Editing an antibody Fv against a PqqD family protein

The target is a PqqD family protein from Actinomycetes, possibly a single domain of it: MTIEQAPVRTVYALEPDVRIRPLPEWAGALVYTPHSPDLHYLNTTAWTVLELCPGRTRDELAEAFVEFVGDTGVEPEQARELLADTVATLRKQHIIAETG

The starting heavy chain (HC) and light chain (LC), each numbered sequentially: VH: DVKLVESGGGLVKLGGSLKLSCAASGFTFSSSTMSWVRQTPEKRLELVAVISTASLWTYYPDTVKGRFTISRDNAQNTLYLQMSSLKSEDTALYYCARASIKSLYAMDYWGQGTTLTVSS VL: DVVMTQTPLSLPVSLGDQASISCRSSQSLLTDDGFTFLHWYLQKPGQSPKLLIYKVSKRFSGVPDRFSGSGSGTDFTLKISRVEAEDLGVYFCSQSMSGSPTFGGGTKLEIK

The predicted pose of the binder on its target:
Amino acid sequence: MTIEQAPVRTVYALEPDVRIRPLPEWAGALVYTPHSPDLHYLNTTAWTVLELCPGRTRDELAEAFVEFVGDTGVEPEQARELLADTVATLRKQHIIAETG
Amino acid sequence: DVKLVESGGGLVKLGGSLKLSCAASGFTFSSSTMSWVRQTPEKRLELVAVISTASLWTYYPDTVKGRFTISRDNAQNTLYLQMSSLKSEDTALYYCARASIKSLYAMDYWGQGTTLTVSS
Amino acid sequence: DVVMTQTPLSLPVSLGDQASISCRSSQSLLTDDGFTFLHWYLQKPGQSPKLLIYKVSKRFSGVPDRFSGSGSGTDFTLKISRVEAEDLGVYFCSQSMSGSPTFGGGTKLEIK
């Protein structure tokens, strides 16, 4: 009989030492990644995903984002595709990672 | 229910310093963006500072940048505003407010405010 | 900074009148992604501001349907279909792009 272990909870977090500067007149933010030195502009969607990420699992983030965009008429499947693309970009840019 | 209670206001001389506190309850404080907004004697509302969840970013308008520091203690559910180099223009009623990402950072709950008076 | 301009500064009404308040922003509040960061607050005498309308037209919890918001881009309107005594106070429009709000100068709704 295999003893069941509590599942590891994998959540999103900001990469270490990332710096964020909101740009209100541009509806987004600048993000600096010092360990892969680059400067990234995040539009409203990327900014929103970044703000929703900390402490959420993949499924929790998807649920939050689908709810967030629901007011704009975006269908849940379209929202999940946009989220997946946005998360992939933020990970490639070294802005977020999964931990846990 | 959501509750925000500011404290620490008072009378301070020009160039002085003061720290405001805001005790939060009734919501997950660590997951909320928080702000200080002041209301001048002329009744205008002005953002003073914003701090994100887990202090990932802060924002200050130019009128206070370099003089004011927003901070938070998520273990104590408390928001702070450290003010220095106070000017007469800083005289105002200071509100603690919660911003919701779901409402695109509309400030959905406000405290009752604490008054700062700067005199010479 | 995004400047928010409200008109009129004072709006005297009789109870039961329709009221209309205008707000204009110095730049479009519509993002490339289709979000609009425009909100309305009511500050009743002796009280702190309370959220009334968010995302241009969405009523906050407990706000009666006699309040309606509309507009796009740079021009926005709050309407009250039948003013009641509890509606008196100062109305503020606000934008909150990048979580960094600015506020209009306010419109005082008062009895004529």

None of these binders was made or tested, so all structures and outcomes are computed predictions.

The first mutant was HC L56→A + LC S98→L. HC L56 had rested on the target's L14, while LC S98 hydrogen-bonded to the backbone of L23 and G28 (residues without HC or LC are the target's). The pair was predicted to bind worse. Alanine only grazed L14, and leucine met A27, G28 and W47 without the serine's bonds. Either loss could have mattered.

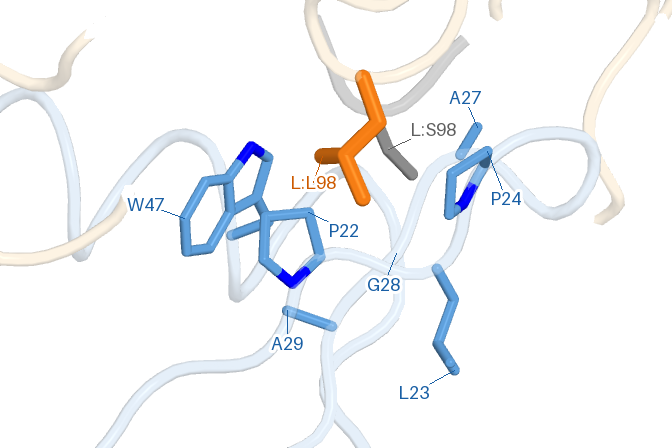
LC S98→L near P22, L23, P24, A27, G28 and W47, with the old side chain gray, the new one orange and the target blue. Only one of the repeated predictions is pictured each time, with dashes for its possible hydrogen bonds; some don't hold up in repeat predictions, and the text doesn't count them.

HC L56→W + LC S98→K replaced the same L14 contact and backbone bonds with larger side chains. This was expected to reduce affinity. Tryptophan spread over L14, I20, L50 and P54, but lysine hardly reached P24 and the light chain's hold on E25 slipped. The added bulk apparently could not repay the lost hydrogen bonds.

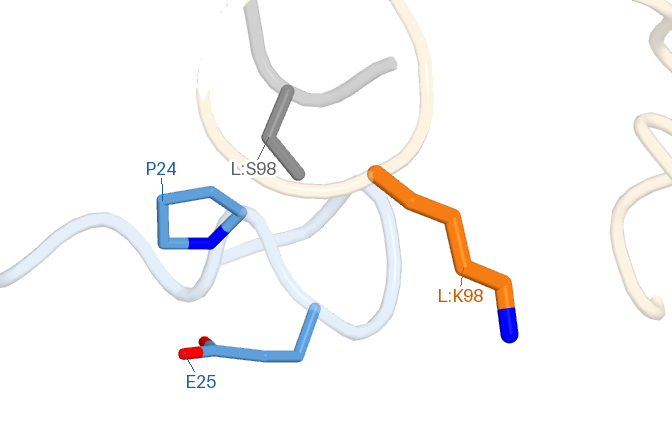
LC S98→K near P24 and E25, with the old binder overlaid on the new pose.

In HC I101→P + LC Q27→M, the isoleucine had nestled among T48, E51, L52 and F68, and the glutamine had bonded to E25's backbone. The mutant ranked lower. Proline made no lasting contact, and methionine touched E25 without bonding. Vacating that largely hydrophobic patch was a plausible cost.

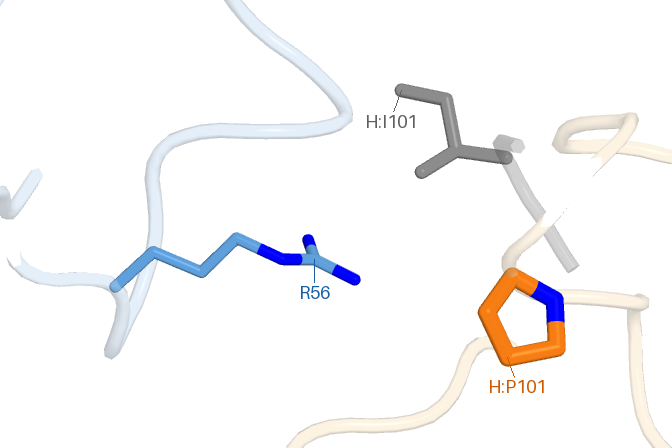
HC I101→P near R56, with the old binder overlaid on the new pose.

HC W57→Y + LC S98→L altered the backbone-binding serine and a tryptophan that lay against I20, P22 and W47 and hydrogen-bonded to E51. The predicted effect was negative. Tyrosine kept only P22 and W47, while leucine again gave up polar bonds for nonpolar contact, a trade this site seemed to dislike.

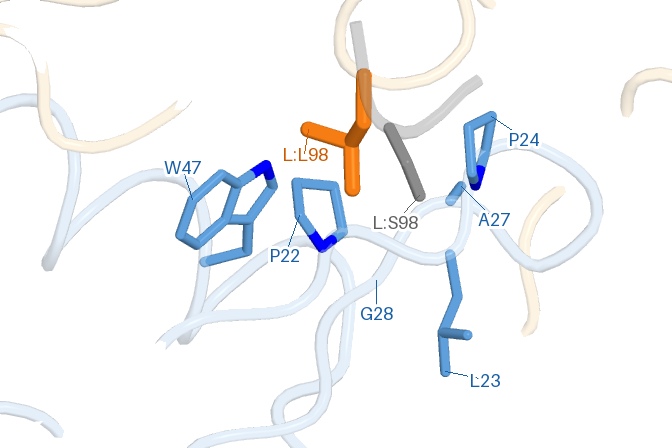
LC S98→L among P22, L23, P24, A27, G28 and W47.

LC T31→V + LC S98→F paired another substitution of that serine with one at a threonine touching A27 and T44. It was predicted to bind far worse. The complex could not be modelled reliably, so crowding by the phenyl ring was only a guess.

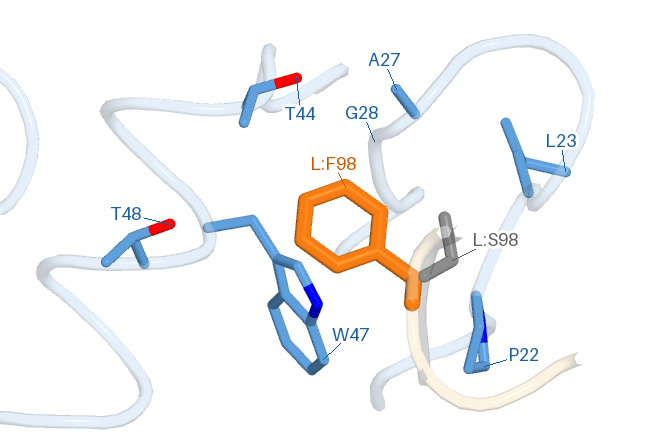
LC S98→F with P22, L23, A27, G28, T44, W47 and T48.

Next came HC T33→Y + LC K55→N. The threonine had only brushed E51, and the lysine formed a salt bridge with D71. The change was computed to be strongly unfavorable. Tyrosine bonded to E51, but HC W57 lost its packing there, and asparagine let go of D71. Both the broken charge pair and crowding around E51 were possible causes.

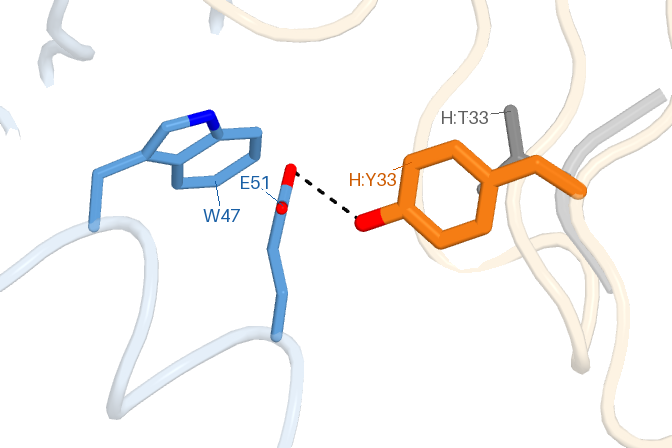
HC T33→Y beside W47 and E51.

HC W57→Y + HC T58→G revisited the tryptophan between I20, P22, W47 and E51, along with a neighbor that skimmed P22. Predicted affinity was essentially unchanged, and the start remained the working design. Tyrosine held P22 and W47, and glycine made no stable contact. A smaller aromatic ring seemed tolerable, at least beside glycine.

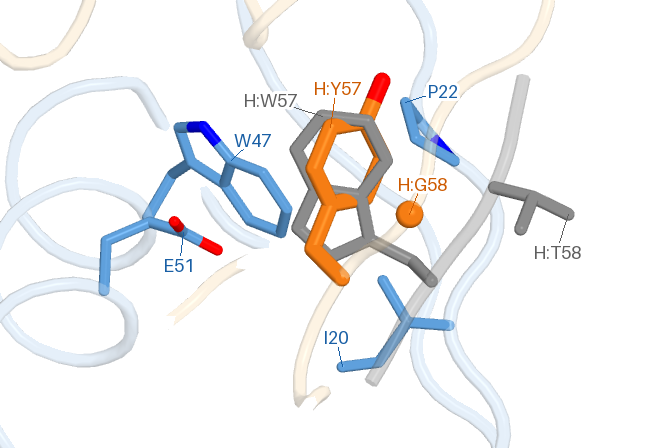
HC W57→Y and HC T58→G near I20, P22, W47 and E51.

HC W57→Y + HC K102→R combined that ring swap with an edit to the lysine salt-bridged to E67. This mutant ranked lower. Tyrosine touched I20, P22 and W47 but lacked the E51 bond, and arginine kept the bridge. The previous mutant cast some suspicion on arginine, though its contacts showed no defect.

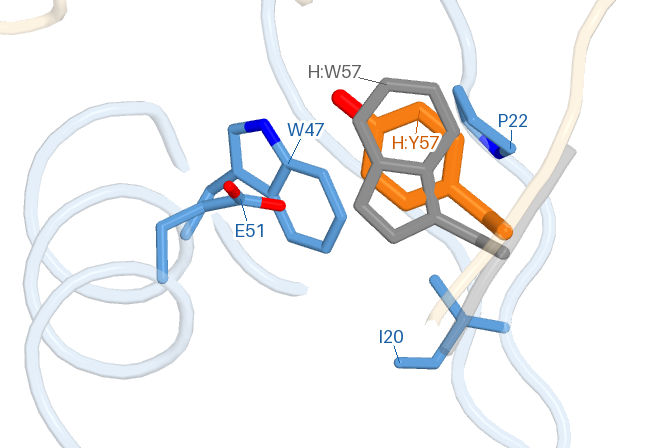
HC W57→Y with I20, P22, W47 and E51.

HC S31→N + HC T53→R changed residues that had no lasting contact with the target. The pair was expected to enhance affinity and became the working design. Asparagine stayed clear, while arginine hydrogen-bonded to the backbone of E51, L52 and P54, despite the like charge of R56 nearby. Carbonyls exposed at the end of a helix suit a long, positive donor, which probably helped, although the edits were not separated.

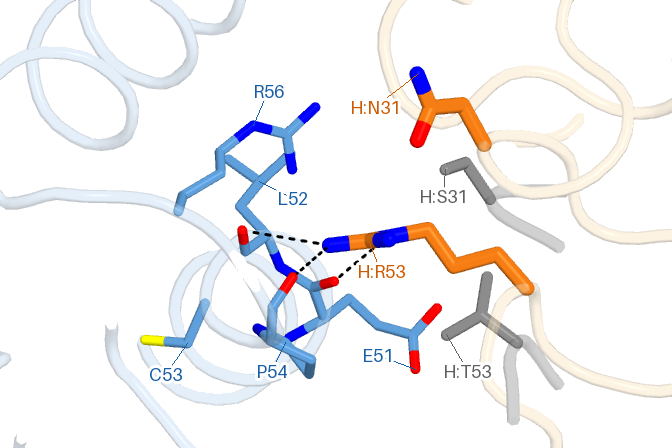
HC T53→R and HC S31→N, shown with E51, L52, C53, P54 and R56.

In HC S52→R + LC T31→S, the serine had grazed E51 and the threonine had leaned on A27. The ranking held about level, and neither edit was kept. Arginine gained a salt bridge to E51, but HC W57 lost its bond to that glutamate and HC L56 left L14. Gains and losses may have cancelled.

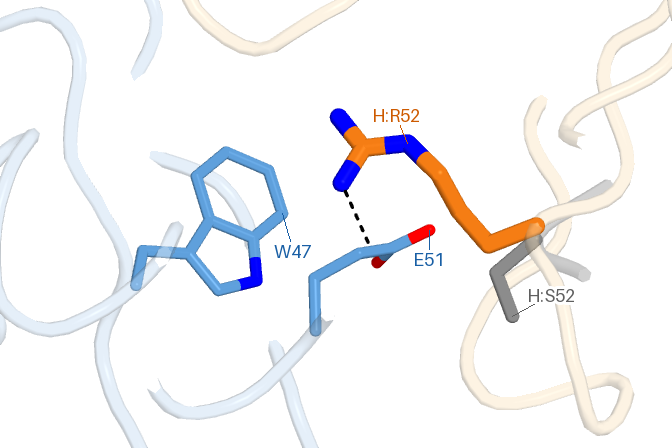
HC S52→R against W47 and E51.

HC Y105→L + LC M97→F replaced a tyrosine then only lightly touching E51 and a methionine lying across P24 and A27. A large drop in affinity was predicted. Leucine made no firm contact, phenylalanine kept only A27, and HC I101 and HC L104 both came off F68. The disruption seemed to spread beyond the edited sites.

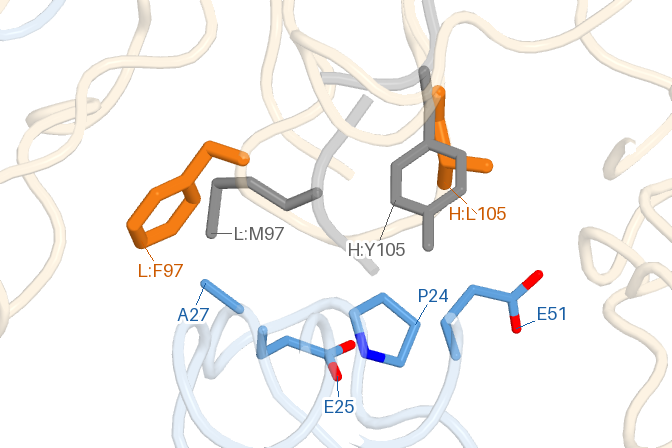
LC M97→F and HC Y105→L with P24, E25, A27 and E51.

HC R53→N + LC S98→T swapped out the arginine at the helix end and the serine bonded to L23 and G28. The result was computed to be unfavorable. Asparagine fell short of the target, and threonine touched P24, A27 and G28 without bonding, despite its hydroxyl. Losing backbone bonds at both sites was the likely cost.

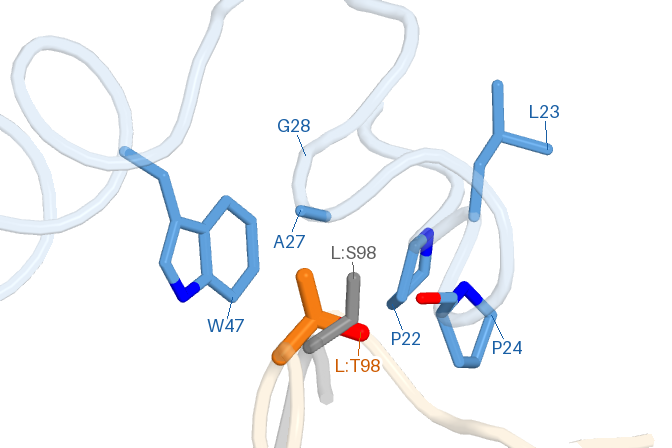
LC S98→T among P22, L23, P24, A27, G28 and W47.

LC D33→E + LC S100→R changed an aspartate bonded to N43, T44 and T45 and a serine resting on P24. The predicted effect was neutral, so the working design stood. Glutamate merely touched T44, while arginine bonded to P22's backbone and HC Y59 lost P22 and P24. The new bond may have offset the losses.

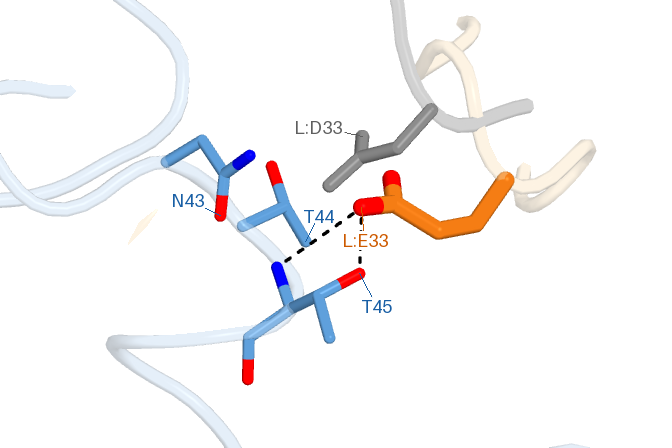
LC D33→E near N43, T44 and T45.

With LC F35→L + LC G99→L, the phenylalanine had sat against T44 and F68, and the glycine had made no stable contact. The mutant ranked far lower. LC L35 touched F68 and T72, and LC L99 reached W47. These contacts did not explain so large a fall, though replacing glycine can strain a loop.

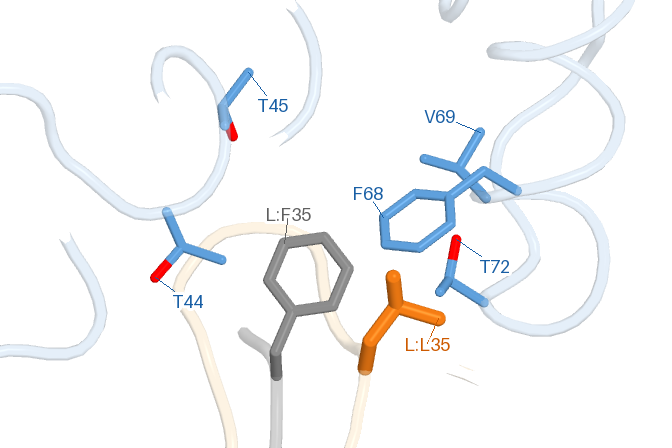
LC F35→L with T44, T45, F68, V69 and T72.

HC A54→G + LC F37→N edited an alanine that brushed P54 and a phenylalanine in contact with T44. The pair was predicted to bind better and was carried into the working design. Neither new residue held the target, but LC T31 settled on T44 and LC D32 bonded to N43, as LC D33 lost bonds. Removing bulk may have let this loop reseat, but neither edit was tried alone.

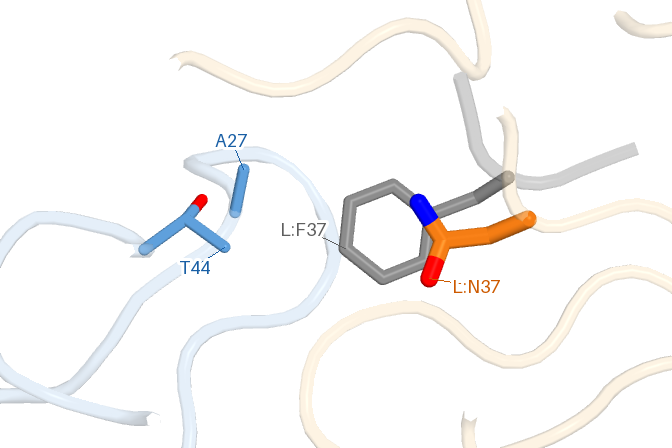
LC F37→N near A27 and T44.

HC K102→R + LC S100→R replaced a lysine that by then only skimmed F68 and the serine on P24. It was expected to reduce affinity. The arginines gained a salt bridge to E67 and a bond to P22's backbone, while HC Y59 again lost both prolines. Displacing that tyrosine may have cost more than the bonds returned.

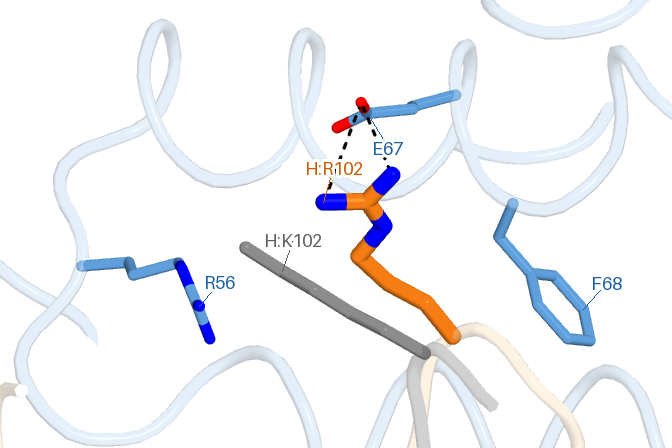
HC K102→R near R56, E67 and F68.

In LC D32→L + LC G34→I, the aspartate had been hydrogen-bonded to N43, T44 and T45, and the glycine had grazed T72. The predicted effect was strongly negative. Leucine lay on T44 and T45 without bonding, and isoleucine met T72. An acid suits the exposed backbone NH groups where a helix begins, so its loss probably hurt, as might the loss of glycine's flexibility.

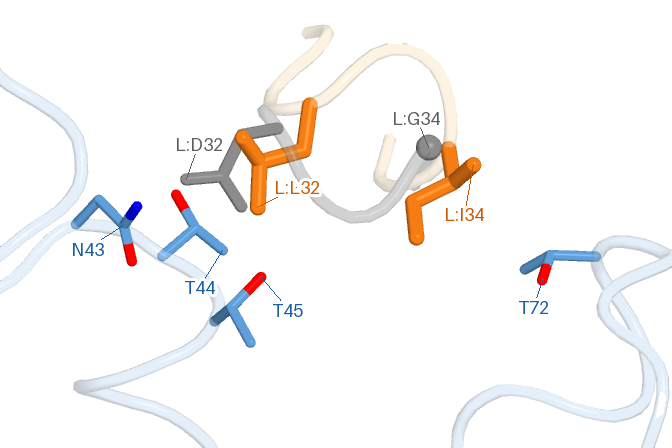
LC D32→L and LC G34→I with N43, T44, T45 and T72.

The best design overall carried HC S31→N + HC T53→R + HC A54→G + LC F37→N, and it ranked far higher than the start, with a confidently modelled interface.

Its sequence: VH: DVKLVESGGGLVKLGGSLKLSCAASGFTFSNSTMSWVRQTPEKRLELVAVISRGSLWTYYPDTVKGRFTISRDNAQNTLYLQMSSLKSEDTALYYCARASIKSLYAMDYWGQGTTLTVSS VL: DVVMTQTPLSLPVSLGDQASISCRSSQSLLTDDGFTNLHWYLQKPGQSPKLLIYKVSKRFSGVPDRFSGSGSGTDFTLKISRVEAEDLGVYFCSQSMSGSPTFGGGTKLEIK

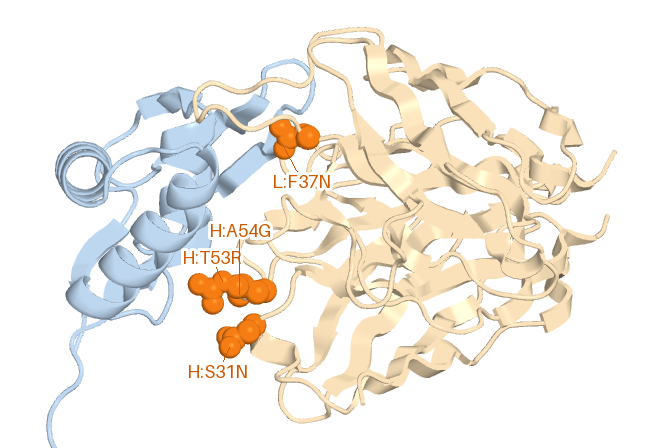
The final complex, with the target pale blue, the binder pale orange and side chains that differ from the start as orange spheres.

Because edits came in pairs, single-position lessons are inferences. The predictions favor polar partners for the target's exposed backbone: arginine at HC 53 for the helix end around L52, aspartate at LC 32 for N43 to T45, and a small serine at LC 98 beside G28. They also favor hydrophobic side chains at HC 101 and 104 against F68, an aromatic ring at HC 57 over P22 and W47, tyrosine at HC 105 near E51, methionine at LC 97, phenylalanine at LC 35, and lysine at LC 55 opposite D71.

They argue against enlarging LC S98, putting arginine at HC 102, filling the glycines at LC 34 and 99, and trading backbone hydrogen bonds for nonpolar bulk. Extra partners for E51 brought no predicted gain in the pairs tried, so new contacts look most promising where they leave existing ones in place.